The target is a bacterial cupin type-2 domain-containing protein, possibly just one domain of it. The site is made mostly of beta strands with adjoining loops, and our binder is an antibody Fv.

Target sequence: MGNLWQLPDPLPDQEQFDLLLQNSNITLERIVSSGQITPAGEWYDQDRAEWVVLLQGKAEITYDTGELISLNQGDYLLIPARKKHRVTFTSQQPPCIWLALHFS

Starting design: VH: QVQLVQSGAEMKKPGSSVKVSCKASGGSFDDYAFDWVRQAPGQGLEWMGGINLEFDFIKYAEKFQGRLTITADRATNTAYMELSSLRFEDTAIYYCARRSNEPYTSYVLGYWGQGTLVTVSS VL: DIVMTQSPLSLPVTPGEPASISCRSNQSLSRSRGANFLNWYLQRPGQSPQVLIYFASRRLPGVPDRFSGSGSGTDFTLKISRVEAEDVGVYYCMQDLDLPRTFGPGTKVDIK

Predicted structure:
């Protein structure tokens, strides 16, 4: 049994990634963010689609099209494979807790 | 602090099986995930598979599928691997390892047993 | 399977001098958020492996700051700023992105 709301104390300076479940088709992980964002001028471009829910905190994701998506607690999003995106905001108080499912 | 203690060295003949145990003790975290990694003499590390009792799944590297069985006993906090149809190439040191949680991530093998030498010879 | 390579495979060093070990993968080890799922392990003579660096650049508590990791995507480097006698052993990179987990072939660091 685990608890997604139990966080490291103190939080690391960089995002925390925890593997929850993995097989050949999926990876399920928890991500903890506290103010970290994608560096200016950088974009994430991943081979797998990602379904992600924000369990705690507030965040923003921006696509290379300029579309900005604000996420509040409980909001979820599908990021298609090879869709360029940046994380442009993550709250610190409270920190963000994300549950991310990567699949093919 | 977490300690992993493995069973002793084994001398085996080709075609037989070996079962290696790994008992975990100590530490302040509750984790039922074990990985097995082997190292042939003079060679590098090779991941064989792992078990996660919390989520009830087992993973084997394709190379070992059909010959390797990984089990664990919650009551004794002990993991086991059994490798059947042994060949000379299976001569190696077999390590158990556990993933760390805090302050790190479960994406790292933070705790390792002392290793168990299995020698396959006729 | 993700294939990991390392260079050099053997690295004789003089104590007090720097050392650098390269690790490459045949697939990107990066996932969302730019994290690189690449770890570095040291196996000292006669000992079990121990982790030094995770996520390409993060040192575990207690690992001396003379060890540093860098790189992203498919190319990674472990540097030792000043090699000490206790740093002798075999260094392995390992990807933890996908199954099966795979290690590089190892780099043996030894005193000249």
């Amino acid at each position: 049994m685990g608890n997604l709301w139990q966080l490291p104390d103190p939080l690391p300076d960089q995002e925390q990634f925890d593997l929850l479940l993995q097989n050949s088709n999926i990876t399920l992980e928890r991500i903890v963010s506290s103010g970290q964002i994608t560096p200016a001028g950088e974009w994430y471009d991943q081979d797998r689609a990602e379904w992600v829910v924000l369990l705690q905190g507030k965040a923003e994701i921006t696509y290379d099209t300029g579309e900005l998506i604000s996420l509040n607690q409980g909001d979820y999003l599908l990021i298609p494979a090879r869709k360029k995106h940046r994380v442009t905001f993550t709250s610190q108080q409270p920190p963000c807790i994300w549950l991310a499912l990567h699949f093919s | 602090q977490v300690q992993l203690v493995q069973s002793g060295a084994e001398m085996k003949k080709p075609g037989s099986s070996v079962k290696v145990s790994c008992k975990a003790s100590g530490g302040s975290f509750d984790d039922y995930a074990f990985d097995w990694v082997r190292q042939a003499p003079g060679q590098g590390l090779e991941w064989m598979g792992g078990i996660n009792l919390e989520f009830d799944f087992i993973k084997y590297a394709e190379k070992f599928q059909g010959r390797l069985t990984i089990t664990a006993d919650r009551a004794t906090n002990t993991a086991y691997m059994e490798l059947s149809s042994l060949r000379f190439e299976d001569t190696a040191i077999y390590y158990c390892a556990r993933r760390s949680n805090e302050p790190y991530t479960s994406y790292v093998l933070g705790y390792w047993g002392q290793g168990t030498l299995v020698t396959v010879s006729s | 399977d993700i294939v990991m390579t390392q260079s050099p495979l053997s690295l004789p060093v003089t104590p007090g001098e720097p050392a650098s070990i390269s690790c490459r993968s045949n697939q990107s080890l990066s996932r969302s958020r730019g994290a690189n799922f690449l770890n570095w392990y040291l196996q000292r003579p006669g000992q079990s492996p121990q982790v030094l660096i995770y996520f390409a650049s993060r040192r575990l508590p207690g690992v001396p700051d003379r060890f540093s990791g860098s790189g992203s995507g498919t190319d990674f480097t472990l540097k030792i700023s000043r090699v000490e006698a206790e740093d002798v052993g075999v260094y392995y990179c390992m990807q933890d992105l996908d199954l099966p987990r795979t290690f590089g072939p190892g780099t043996k660091v030894d005193i000249k």

Numbering is sequential along each chain. Heavy and light chain residues carry H: and L:, and target residues have no prefix. At the start, CDR-H3 runs along the strand from Q16 to L19, CDR-L1 reaches F17, E15 and E29, and CDR-L3 meets Q22.

All structures and binding changes here are computed, with no measurement to confirm them. Each step mutates the best design so far, which we call the parent.

## Step 1: H:Y107P, L:R33V

We begin with H:Y107P and L:R33V, and predicted binding is much weaker. In the parent, H:Y107 lies against F17, D18 and L19 and hydrogen-bonds to E29. L:R33 forms a salt bridge with E15 while resting against F17, I31, Y44, V87 and W98. Proline and valine lack that reach and those polar tips, a plausible cause, though the variant cannot be placed reliably. We keep the parent.

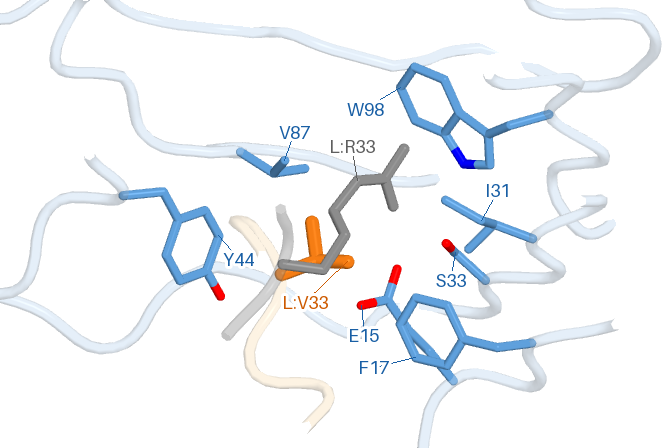
L:R33V, overlaid on the parent's pose near E15, F17 and W98, with the old side chain gray, the new one orange and target residues blue. Here and below, any dashes link polar atoms that lie close in one sampled model; the text goes by what most predictions agree on, which may be fewer bonds.

## Step 2: H:E54D, L:R31T, L:R58N

With H:E54D, L:R31T and L:R58N, the modelled interface deteriorates sharply. Originally, H:E54 hydrogen-bonds to the G2 backbone, L:R31 pairs with the charge of E29, and L:R58 hydrogen-bonds to Q14 and the E15 backbone. Every replacement is shorter and may not reach, but no dependable pose emerges to show this. The starting design stays.

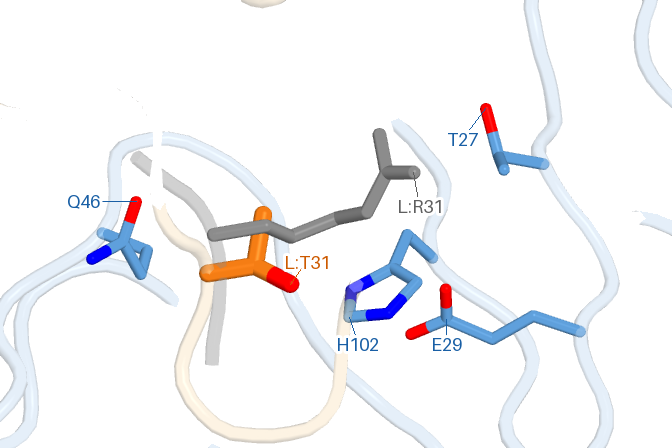
L:R31T beside T27, E29, Q46 and H102.

## Step 3: L:F37Y

The single mutant L:F37Y is predicted to bind better. Phenylalanine rests against F17, whereas tyrosine hydrogen-bonds to E29. The added hydroxyl is a natural donor for a carboxylate, which probably explains the gain. This becomes the parent.

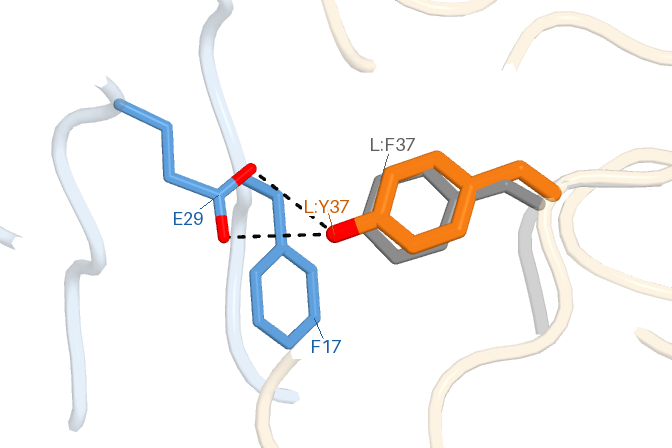
L:F37Y with F17 and E29.

## Step 4: H:E54S, H:D56G, L:R31T

Combining H:E54S, H:D56G and L:R31T gives what is expected to be a far weaker binder. In this parent, H:E54 contacts M1 and G2, H:D56 has no stable partner, and L:R31 leans on H102, close to the positive R48. Threonine should ease that repulsion, yet the variant has no trustworthy pose, leaving the cause open. We discard it.

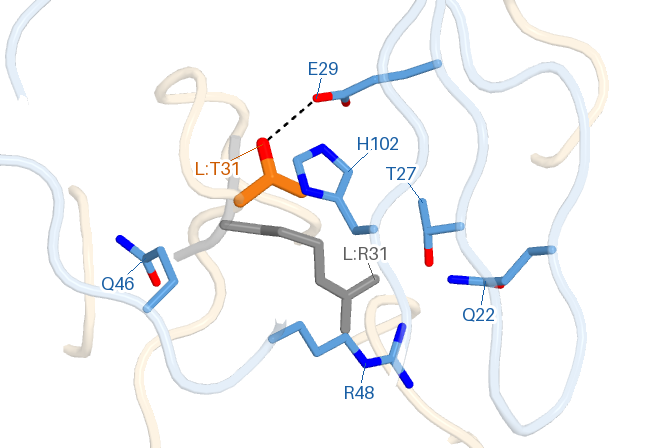
L:R31T with E29, R48 and H102 among its neighbours.

## Step 5: H:K59R

H:K59R leaves predicted binding essentially unchanged. This CDR-H2 lysine only grazes L19, while arginine settles against it and hydrogen-bonds to Q22. Meanwhile H:E54 loses its packing against G2, perhaps offsetting the gain. The parent keeps its lysine.

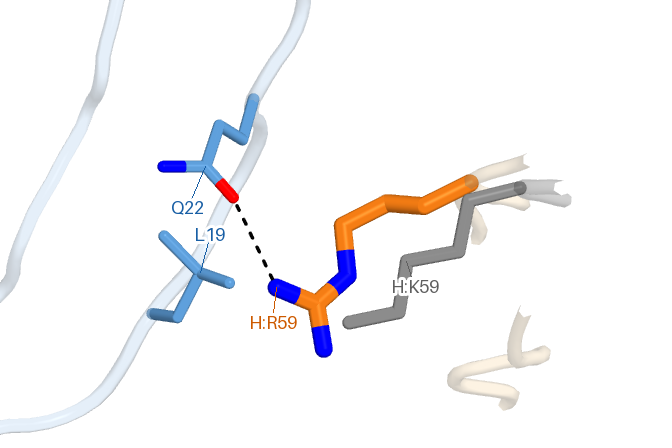
H:K59R next to L19 and Q22.

## Step 6: L:L97F, L:R101G

Next come L:L97F and L:R101G in CDR-L3, and the modelled interface improves. L:F97 retains the backbone hydrogen bond to Q22, while glycine gives up the arginine's bond to that residue, so local contacts do not explain the result.

Over in CDR-L1, L:R31 now touches T27 and L:S32 hydrogen-bonds to Q46 and E50, although L:R33 stops packing against Y44. The benefit may come from this loop settling differently. Both mutations carry forward.

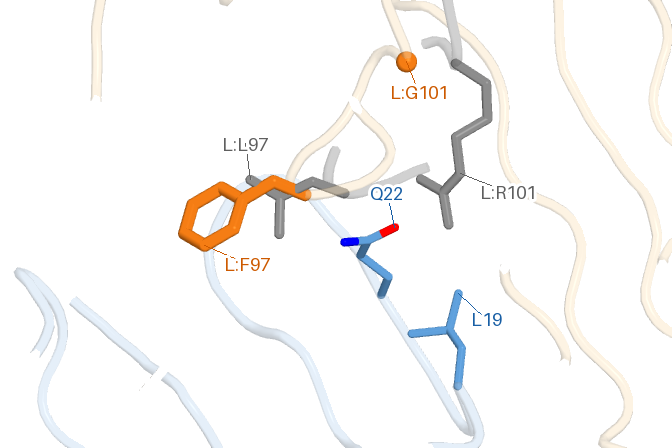
L:L97F and L:R101G near L19 and Q22.

## Step 7: H:G110L, L:S30T, L:G101R

After H:G110L, L:S30T and the reversion L:G101R, predicted binding is stronger. The restored arginine recovers its hydrogen bond to Q22, hinting that glycine was not the helpful part of step 6. H:110 has no stable target contact before or after, and L:30 loses a faint one with Q46.

Elsewhere, L:R31 no longer sits near the like charge of R48, while L:R33 loses a bond to S33 and L:Y37 some packing against E29. We cannot apportion credit, and all three mutations enter the parent.

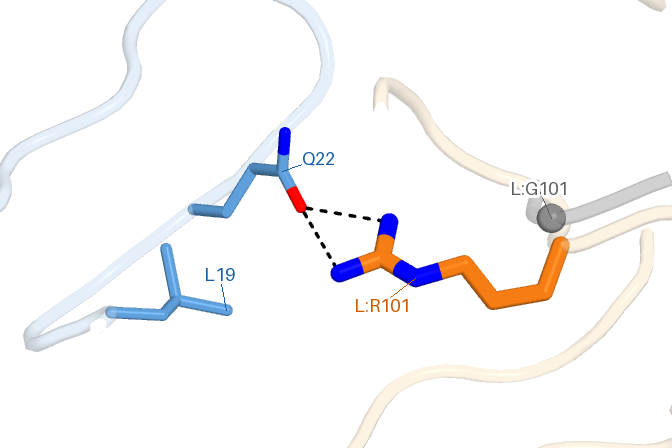
L:G101R alongside L19 and Q22.

## Step 8: H:F55W, H:K59L, L:G34E

The variant carrying H:F55W, H:K59L and L:G34E is predicted to bind worse. Where H:F55 meets only L20, tryptophan also reaches G2, N3, L4, D18 and R30, and H:L59 makes closer contact with Q22. However, L:E34, resting on Y44, brings negative charge near E42, and H:Y104 loses its backbone bond to Q16. Those costs may outweigh the extra packing. The parent stands.

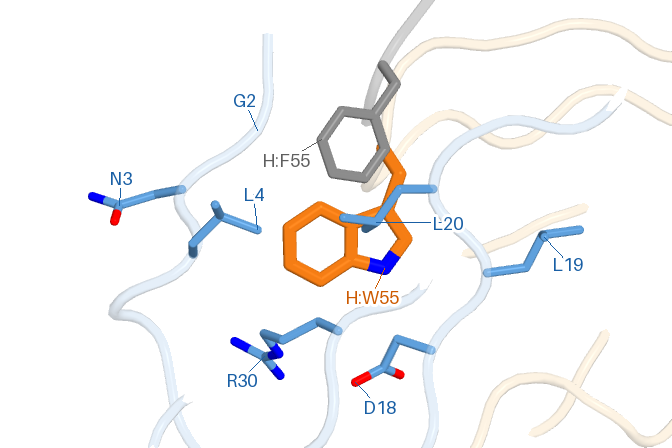
H:F55W, with the parent overlaid on the new pose, near G2, N3, L4, D18, L20 and R30.

## Step 9: H:Y107S, L:F55I, L:D98L

H:Y107S, L:F55I and L:D98L together make predicted binding far weaker. In the parent, both H:Y107 and the CDR-L2 residue L:F55 press on F17, while L:D98 just brushes Q22 and N23. Stripping aromatic rings from around F17 is a likely problem, though the new pose is too uncertain to read. Nothing is kept.

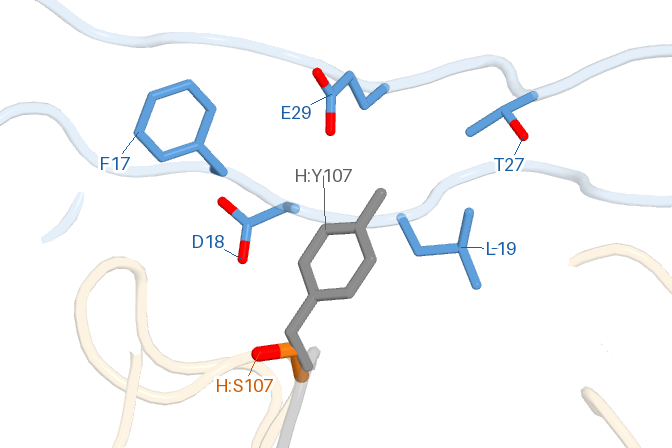
H:Y107S, overlaid on the parent's pose, beside F17, D18, L19 and E29.

## Step 10: H:T105V, L:F97L

With H:T105V and the reversion L:F97L, we expect a weaker binder. Valine resembles threonine in shape but has no hydroxyl, and the hydrogen bond to the F17 backbone disappears. L:97 keeps its backbone bond to Q22, while L:S32 loses contacts with Q46 and H85. New packing by H:P103 against P8 and Q16 apparently fails to compensate. Either mutation could be responsible, and we adopt neither.

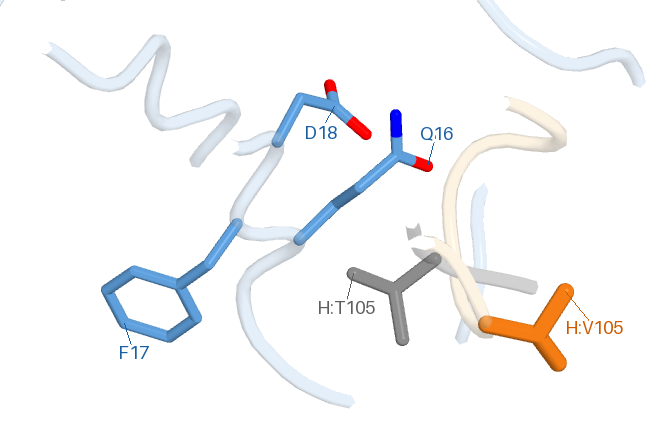
H:T105V by Q16, F17 and D18.

## Step 11: L:R31K, L:F55Y

Under L:R31K and L:F55Y, the modelled interface deteriorates severely. The parent's L:R31 lies against T27 and H102 and forms a salt bridge with E29. Lysine keeps the charge but lacks the flat guanidinium group, and tyrosine adds a hydroxyl to a ring that contacts F17. Either could disturb the fit, but without a reliable pose we cannot tell. The parent remains.

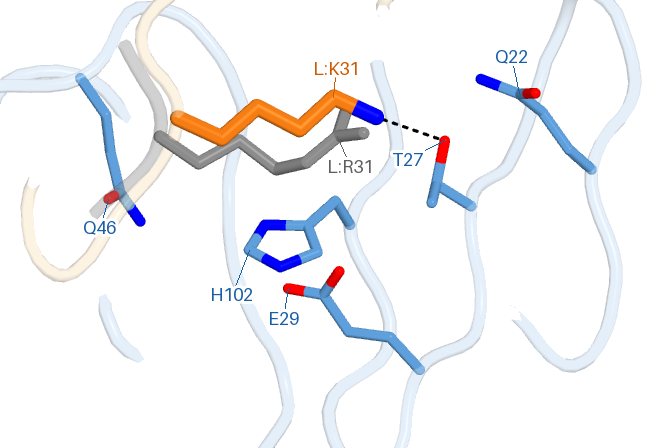
L:R31K near T27, E29 and H102.

## Step 12: H:E54T, L:Y37F

Pair H:E54T with the reversion L:Y37F, and the design is predicted to bind much worse. Threonine touches M1 but loses the glutamate's bond to the G2 backbone. Phenylalanine loses the bond to E29 and merely skims it and F17. This agrees with step 3 on the hydroxyl's value, although H:E54T may share the blame. Both are dropped.

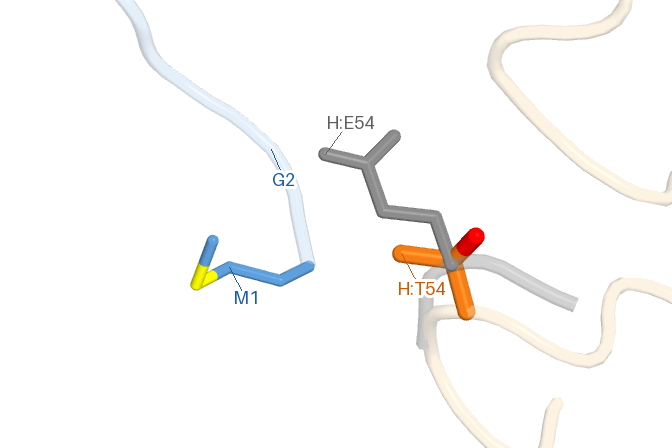
H:E54T beside M1 and G2.

## Step 13: H:N101Q, H:Y107K

For H:N101Q with H:Y107K, both in CDR-H3, predicted binding is far weaker. H:N101 has only marginal contact with Q16 and D18, so suspicion falls on losing the tyrosine. Lysine could in principle pair with E29, but offers no ring to cover F17, D18 and L19. The variant's placement is unresolved, and we stay with the parent.

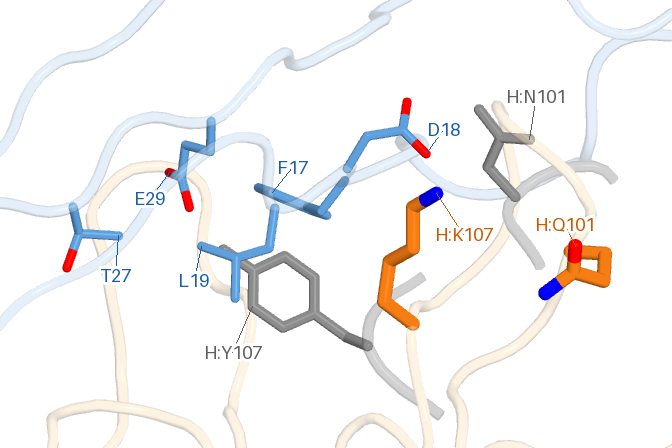
H:Y107K and H:N101Q with F17, D18, L19 and E29.

## Step 14: H:S106F, L:R33L

H:S106F plus L:R33L is expected to give a much weaker binder. The small H:S106 hydrogen-bonds to D18 through its own backbone and to the L19 backbone through its hydroxyl, where phenylalanine may crowd the strand. Leucine at L:33 might suit F17, I31, V87 and W98, but cannot replace the salt bridge to E15. No credible pose is available to check either idea, and the parent is unchanged.

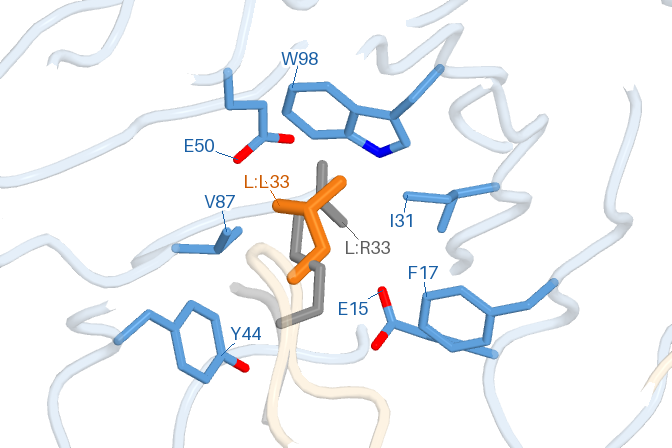
L:R33L among E15, F17, I31, V87 and W98.

## Step 15: L:F55L, L:F97W

With L:F55L and L:F97W, the modelled interface deteriorates greatly. Leucine still contacts F17, and tryptophan keeps the backbone bond to Q22 while adding packing against R48. Farther away, H:Y104 loses its bond to Q16, H:E54 stops packing against G2, and H:F55 shifts from L20 to L21. The size changes may disturb the heavy chain's seating, but the contacts do not fully explain so large a drop. We retain the parent.

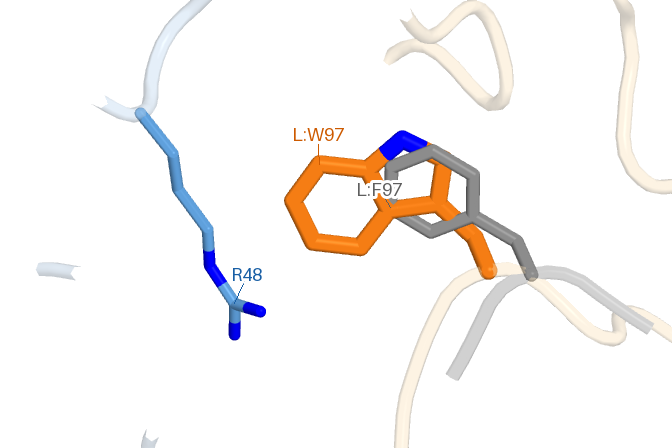
L:F97W next to R48.

## The design and its target

The best design overall comes from step 7. It carries H:G110L, L:S30T, L:F37Y and L:L97F, has a confidently modelled interface, and is predicted to bind far better than the start.

Final design: VH: QVQLVQSGAEMKKPGSSVKVSCKASGGSFDDYAFDWVRQAPGQGLEWMGGINLEFDFIKYAEKFQGRLTITADRATNTAYMELSSLRFEDTAIYYCARRSNEPYTSYVLLYWGQGTLVTVSS VL: DIVMTQSPLSLPVTPGEPASISCRSNQSLTRSRGANYLNWYLQRPGQSPQVLIYFASRRLPGVPDRFSGSGSGTDFTLKISRVEAEDVGVYYCMQDFDLPRTFGPGTKVDIK

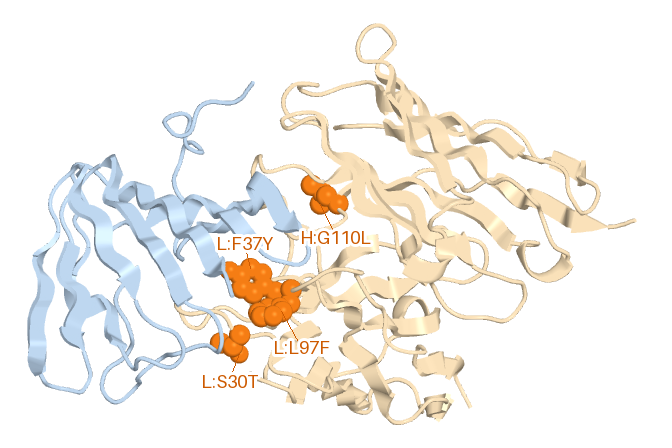
The whole final complex, with the target pale blue, the binder pale orange and side chains that differ from the start as orange spheres.

So what does this target want? Along the Q16 to L19 strand, the predictions favor hydrogen bonds from the H:Y104 backbone and from small hydroxyl side chains at H:105 and H:106. Around F17, they favor tyrosine at H:107 and phenylalanine at L:55. For the acids, they favor arginine at L:33 facing E15, and arginine at L:31 with tyrosine at L:37 facing E29. At the edges, they favor glutamate at H:54 by G2, and phenylalanine at L:97 with arginine at L:101 by Q22.

Only the L:37 preference is isolated by a single mutation; the others are inferred from combinations and contacts. On that evidence, the predictions argue against shortening the CDR-L1 arginines, altering the rings around F17, removing hydrogen-bonding hydroxyls, or placing negative charge beside E42.